The target is a HicA family toxin from an alphaproteobacterial type II toxin-antitoxin system: MISRRRMSAWCNRTHFMLAFFASNSHLAPMNSKHRKTLAAVFTDPVSGTIEWAAVESLLLAVGARLIEGSGSRVRLEKDGEVATFHGPHPAKEAKRYQVRDARDFLERIGVRP

The starting binder is an antibody Fv: VH: EVKLLESGPGLVQPSQTLSLTCTVSGFSMSNYGFSWVRQPPGKGLEWIAAINTNGQTLYNSALKSRLSINRDTSKSQVFLKMNSLQTEDTAIYFCTRVSGTGFLLYWGPGTMVTVSS VL: DIQMTQSPPSLSASLGDKVTITCQASQDISKNLAWYQQKPGKAPRQLIRYVTYLLLGTPSRFSGSGSGRDFSFSISNVASEDIASYYCLQLYNYYTFGAGTKLEIK

Numbering runs sequentially along each chain, and residues not marked heavy or light belong to the target. All structures and binding effects here come from computation, and none has been measured.

The site has a greasy side and an acidic side. On the first, the helical residues Phe16, Met17, Leu18, Phe20 and Phe21 meet heavy CDR2 and both CDR3 loops. On the second, Asp79 forms a salt bridge with heavy Arg97, and Glu81 with light Arg49. Nearby, light Leu56 lies against the strand residues Ile67, Glu77 and Val82.

## Variant 1: heavy 106

Changing heavy tyrosine 106 to leucine lowers the predicted affinity relative to the starting design. This CDR3 tyrosine only grazes Asp79, and leucine makes no consistent target contact. So small a loss hardly explains the result, though the ring may also support the loop. The starting sequence remains the working design.

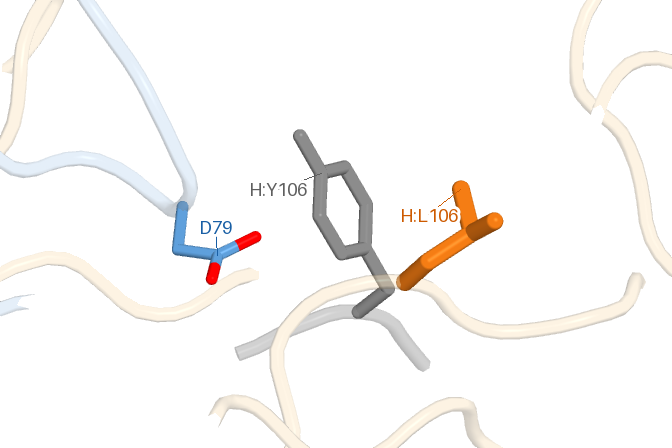
Heavy tyrosine 106 to leucine near Asp79, with the old side chain gray, the new one orange and target residues blue. These views use one predicted model apiece and draw its polar contacts as dashes; the discussion ignores those that don't recur across predictions.

## Variant 2: light 49 and 50

With light arginine 49 to histidine and light tyrosine 50 to methionine, modelled binding moves neither up nor down. Arg49, a framework residue, loses its salt bridge to Glu81 and its hydrogen bond to the Asp79 backbone. Histidine instead hydrogen-bonds to Glu81 and rests against it and Arg108, which may compensate. Neither residue at light 50 holds a steady contact. Both substitutions are dropped.

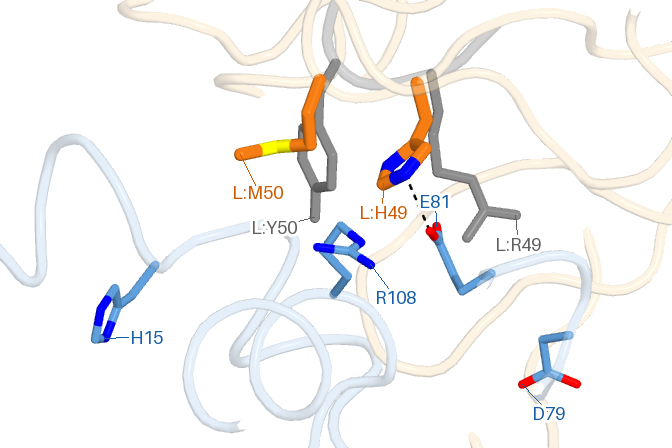
Light arginine 49 to histidine and tyrosine 50 to methionine, with His15, Asp79, Glu81 and Arg108.

## Variant 3: light 92

The calculations indicate that light tyrosine 92 to serine is about neutral for complex formation. The CDR3 tyrosine brushes Phe16 and Met17. Serine hydrogen-bonds to the Thr14 backbone, its main chain bonds with those of Phe16 and Met17, and light Asn93 settles against Phe16. The new bonds may merely replace bonds to water, and tyrosine stays.

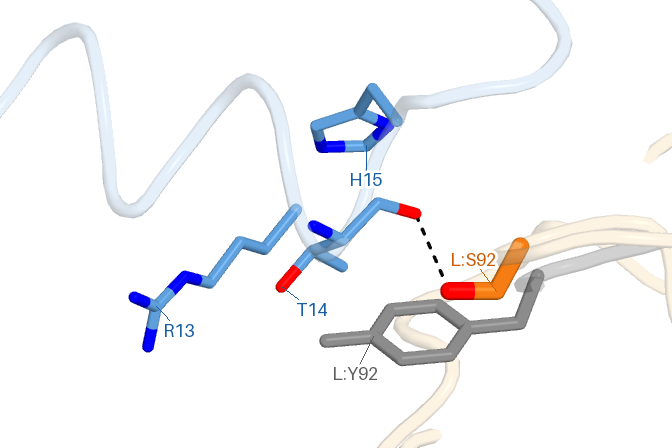
Light tyrosine 92 to serine, with Arg13, Thr14 and His15.

## Variant 4: heavy 56 and light 49

Heavy glutamine 56 to valine, together with light arginine 49 to histidine, likely ties with the working design on binding. Valine covers Phe20 from CDR2 as glutamine did, and histidine again trades the Glu81 salt bridge for a hydrogen bond. A polar partner for Glu81 seems adequate without a full charge. Neither substitution is kept.

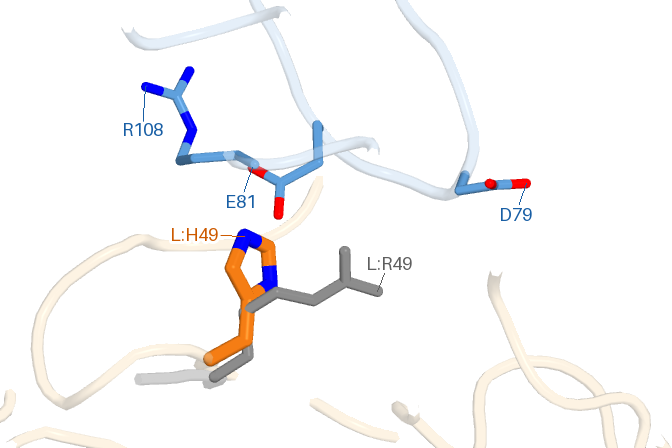
Light arginine 49 to histidine, with Asp79, Glu81 and Arg108.

## Variant 5: heavy 100

Heavy glycine 100 to alanine outperforms the working design in predicted binding. Both residues lightly touch Leu18, Phe21 and Ala22 from CDR3, and the added methyl also reaches Ile109. It may fill a little nonpolar space or restrain a loop that glycine leaves flexible. Heavy Ala100 enters the working design.

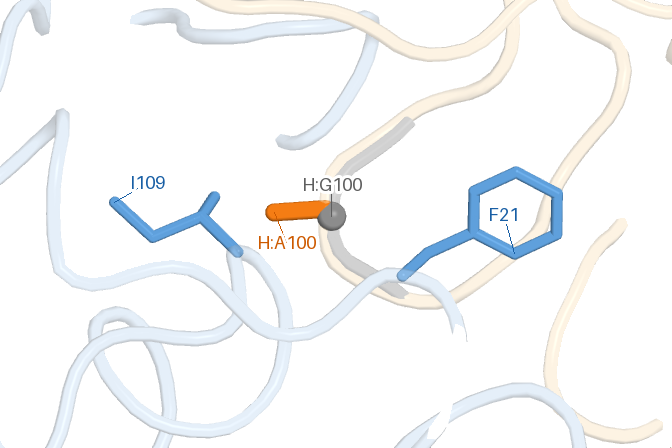
Heavy glycine 100 to alanine, with Phe21 and Ile109.

## Variant 6: light 49

Predicted affinity falls sharply with light arginine 49 to proline. The model cannot place this complex reliably, so there are no new contacts to read. Proline cannot donate the hydrogen bonds that arginine and histidine offer the acidic patch, and it may distort the framework strand too. Arginine stays.

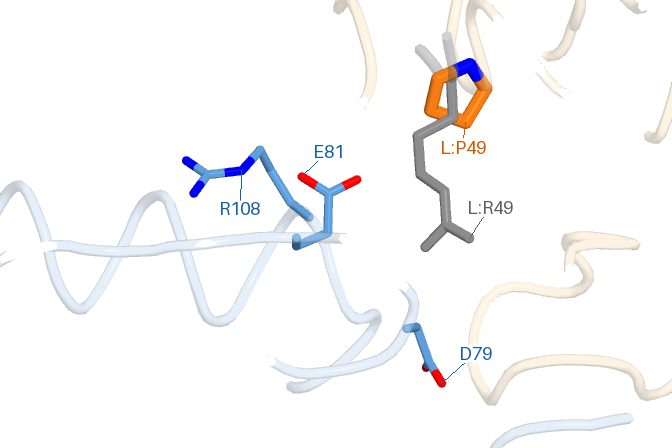
Light arginine 49 to proline, with Asp79, Glu81 and Arg108.

## Variant 7: heavy 105

In the model, heavy leucine 105 to histidine moves binding upward. Leucine sets a purely nonpolar CDR3 side chain against Asp79. Histidine keeps that contact and adds a hydrogen bond to the Asp79 backbone, so it probably suits this polar turn better. Heavy His105 joins Ala100 in the working design.

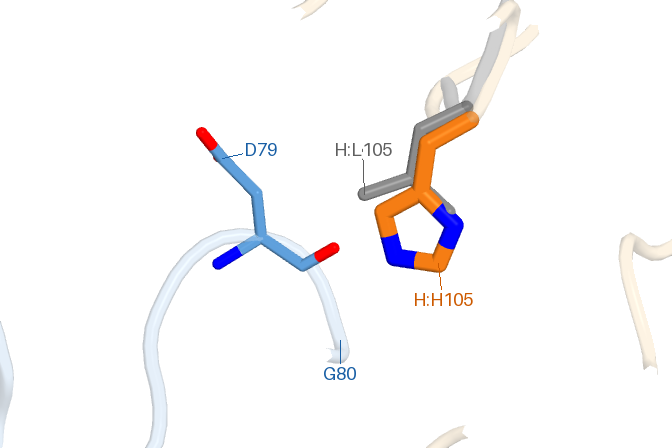
Heavy leucine 105 to histidine, with Asp79 and Gly80.

## Variant 8: heavy 99 and light 50

Heavy serine 99 to valine with light tyrosine 50 to aspartate strongly disfavors the complex in the calculations, which yield no trustworthy pose. In the working design, heavy Ser99 skims Phe21 and Asp79, and light Tyr50 now leans on Arg108. Aspartate removes that ring and puts negative charge near Glu81, while valine removes a hydroxyl near Asp79. Either could be responsible, and both are discarded.

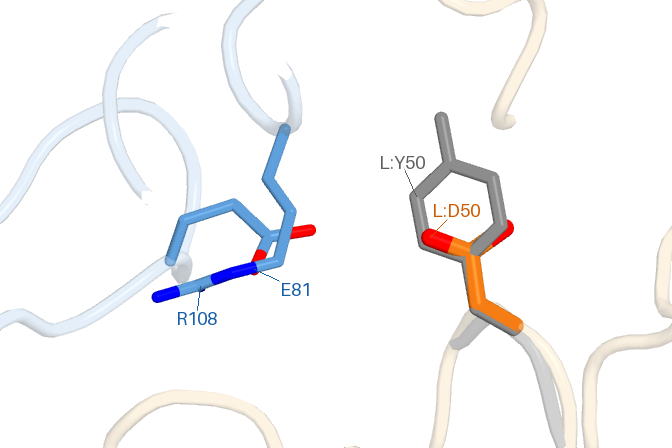
Light tyrosine 50 to aspartate, laid onto the earlier design's pose, with Glu81 and Arg108.

## Variant 9: heavy 51 and light 56

Heavy isoleucine 51 to methionine plus light leucine 56 to isoleucine likely draws level on binding. Heavy 51 stays at the fringe of Phe20 and Phe21. Light Ile56 gives up Ile67 but lies against Glu77, Gly80 and Val82, preserving the main-chain hydrogen bond to Gly80, and light Arg49 gains a salt bridge to Asp79. These conservative substitutions seem interchangeable with the originals, which remain.

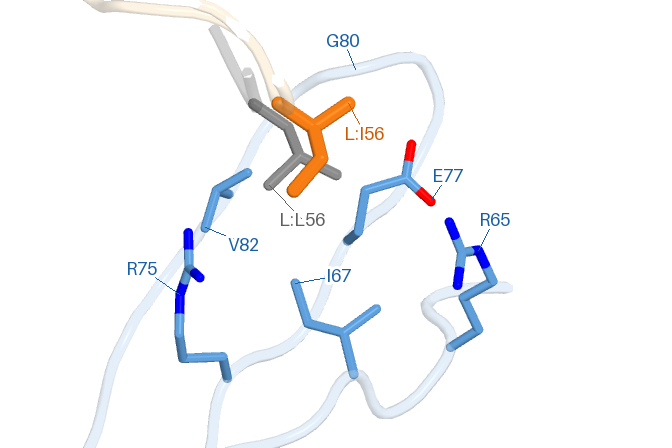
Light leucine 56 to isoleucine, with Arg65, Ile67, Arg75, Glu77, Gly80 and Val82.

## Variant 10: heavy 100 and light 32

The pair heavy alanine 100 to aspartate and light asparagine 32 to leucine beats the working design in modelled binding. Aspartate exchanges alanine's glancing contacts for a hydrogen bond to Ser23. In light CDR1, leucine gives up a hydrogen bond to His15 but still lies against it.

Elsewhere, heavy Ala50 gains contact with Phe21, heavy Thr101 with Ile109, and light Arg49 forms a salt bridge to Asp79, suggesting a closer overall fit. The credit cannot be divided, and both substitutions are carried forward.

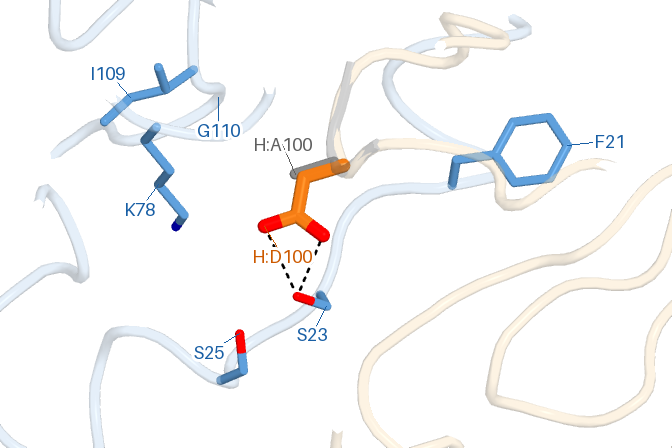
Heavy alanine 100 to aspartate, with Phe21, Ser23, Ser25, Lys78, Ile109 and Gly110.

## Variant 11: light 49

Light arginine 49 to tyrosine causes a large drop in computed affinity and leaves the pose unresolved. Arginine had been forming salt bridges to both Asp79 and Glu81. Since histidine was tolerated in earlier variants, lost charge is probably only part of the explanation, and the larger rigid ring may simply not fit. Arginine is retained.

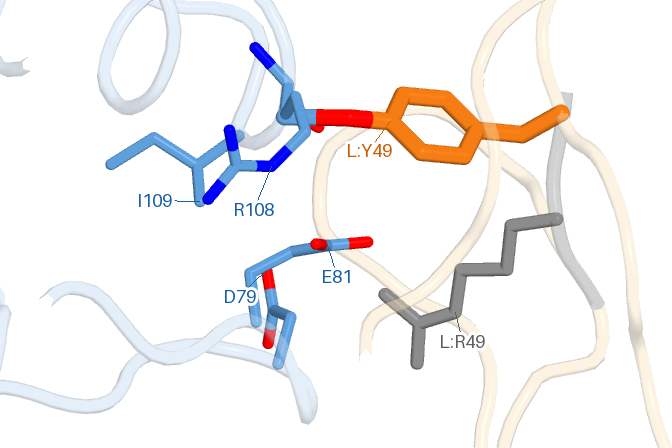
Light arginine 49 to tyrosine, with Asp79, Glu81, Arg108 and Ile109.

## Variant 12: heavy 31 and 100

After heavy asparagine 31 to glutamate and heavy aspartate 100 to alanine, predicted binding holds about steady. Glutamate meets Ser25 from CDR1 as asparagine did, and alanine swaps the Ser23 hydrogen bond for its faint contacts. That bond therefore looks dispensable, hinting that light Leu32 contributed to the earlier gain, although heavy Glu31 could be masking a loss. The working design is unchanged.

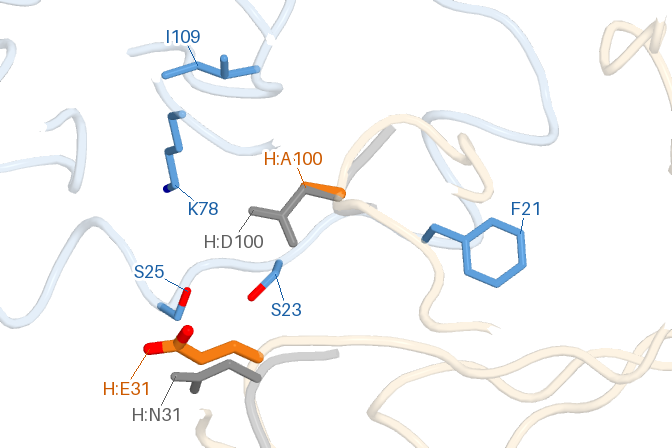
Heavy aspartate 100 to alanine and asparagine 31 to glutamate, with Phe21, Ser23, Ser25, Lys78 and Ile109.

## Variant 13: heavy 53

The calculations find heavy threonine 53 to isoleucine roughly neutral for binding. Threonine just reaches Ala22 from CDR2, whereas isoleucine rests on Ser23. Covering a small polar loop residue probably buries little greasy surface, and threonine stays.

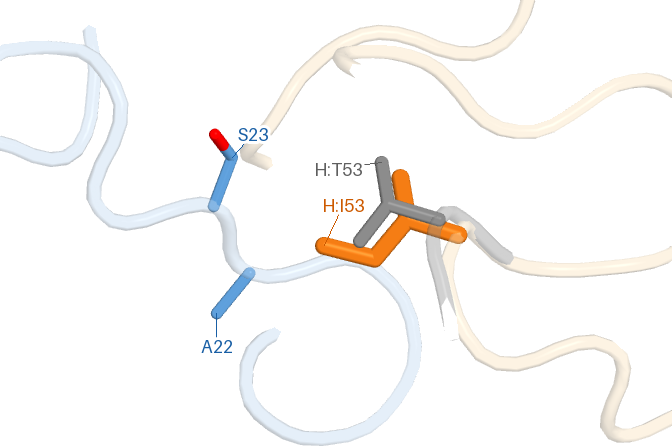
Heavy threonine 53 to isoleucine, with Ala22 and Ser23.

## Variant 14: heavy 99

Heavy serine 99 to threonine likely ties on binding. Threonine sits more firmly against Asp79, and heavy His105 recovers a hydrogen bond to the Asp79 backbone that had lapsed. However, heavy His105 loses Gly80 and light Arg49 loses its Asp79 salt bridge, so the shifts may cancel. A branched side chain evidently fits, though this does not clear the valine tried earlier, which lacks the hydroxyl. Serine stays.

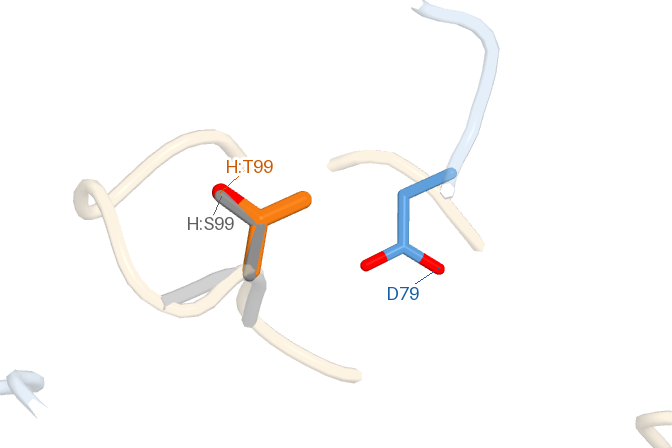
Heavy serine 99 to threonine, with Asp79.

## Variant 15: light 94

Light tyrosine 94 to leucine about matches the working design in predicted binding. The CDR3 tyrosine lies against Phe16, while leucine only brushes Met17. The contacts do not explain why this loss costs so little, although heavy Leu58 also covers Phe16 in the working design. Leucine is not adopted.

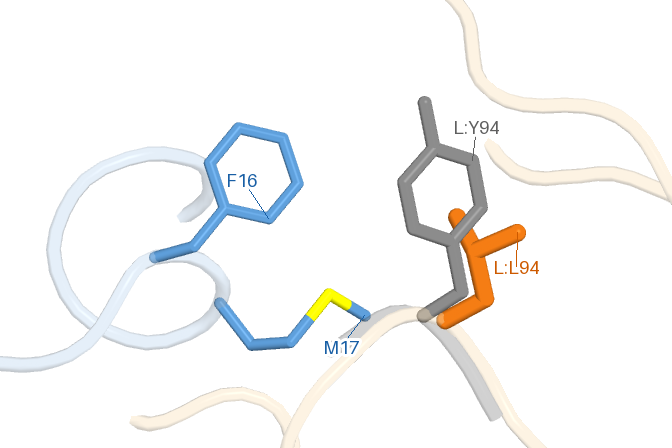
Light tyrosine 94 to leucine, with Phe16 and Met17.

## The resulting design

The best design is variant 10, with heavy Asp100, heavy His105 and light Leu32. It is predicted to bind far better than the start, with a confidently modelled interface.

Its sequence is: VH: EVKLLESGPGLVQPSQTLSLTCTVSGFSMSNYGFSWVRQPPGKGLEWIAAINTNGQTLYNSALKSRLSINRDTSKSQVFLKMNSLQTEDTAIYFCTRVSDTGFLHYWGPGTMVTVSS VL: DIQMTQSPPSLSASLGDKVTITCQASQDISKLLAWYQQKPGKAPRQLIRYVTYLLLGTPSRFSGSGSGRDFSFSISNVASEDIASYYCLQLYNYYTFGAGTKLEIK

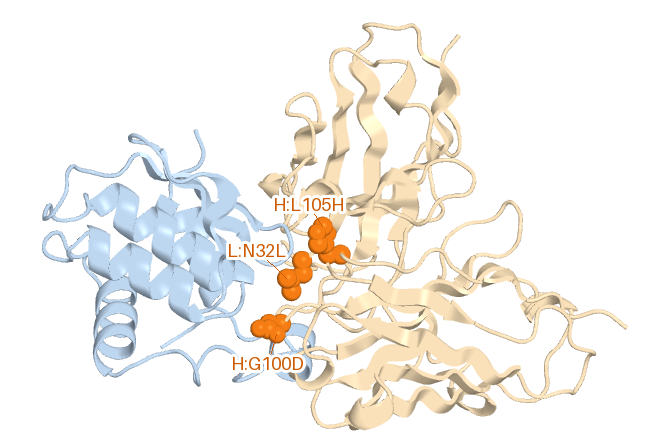
The whole final complex, with the target pale blue, the binder pale orange and side chains that differ from the start as orange spheres.

## What the target wants

The modelled interface rests on nonpolar cover for the helical face. Heavy Ala50, Leu58 and Val98 and light Tyr95 supply it around Phe16, Met17, Phe20 and Phe21, while heavy Asn52 bonds to the Phe20 backbone. These positions were never varied, so their importance is inferred from contacts. Light 56 accepts leucine or isoleucine against the strands.

Around Asp79 and Glu81, the predictions favor positive charges and hydrogen-bond donors that fit: heavy Arg97, histidine over leucine at heavy 105, and arginine or histidine at light 49. They also prefer tyrosine to leucine at heavy 106. At heavy 100 they favor alanine over glycine, and the best design pairs aspartate there with light Leu32 against His15.

The predictions argue most strongly against proline or tyrosine at light 49, and against combining heavy Val99 with light Asp50. The substitutions tried at heavy 31, 51, 53 and 56 and light 92 and 94 bring no clear predicted gain, even where they add contacts.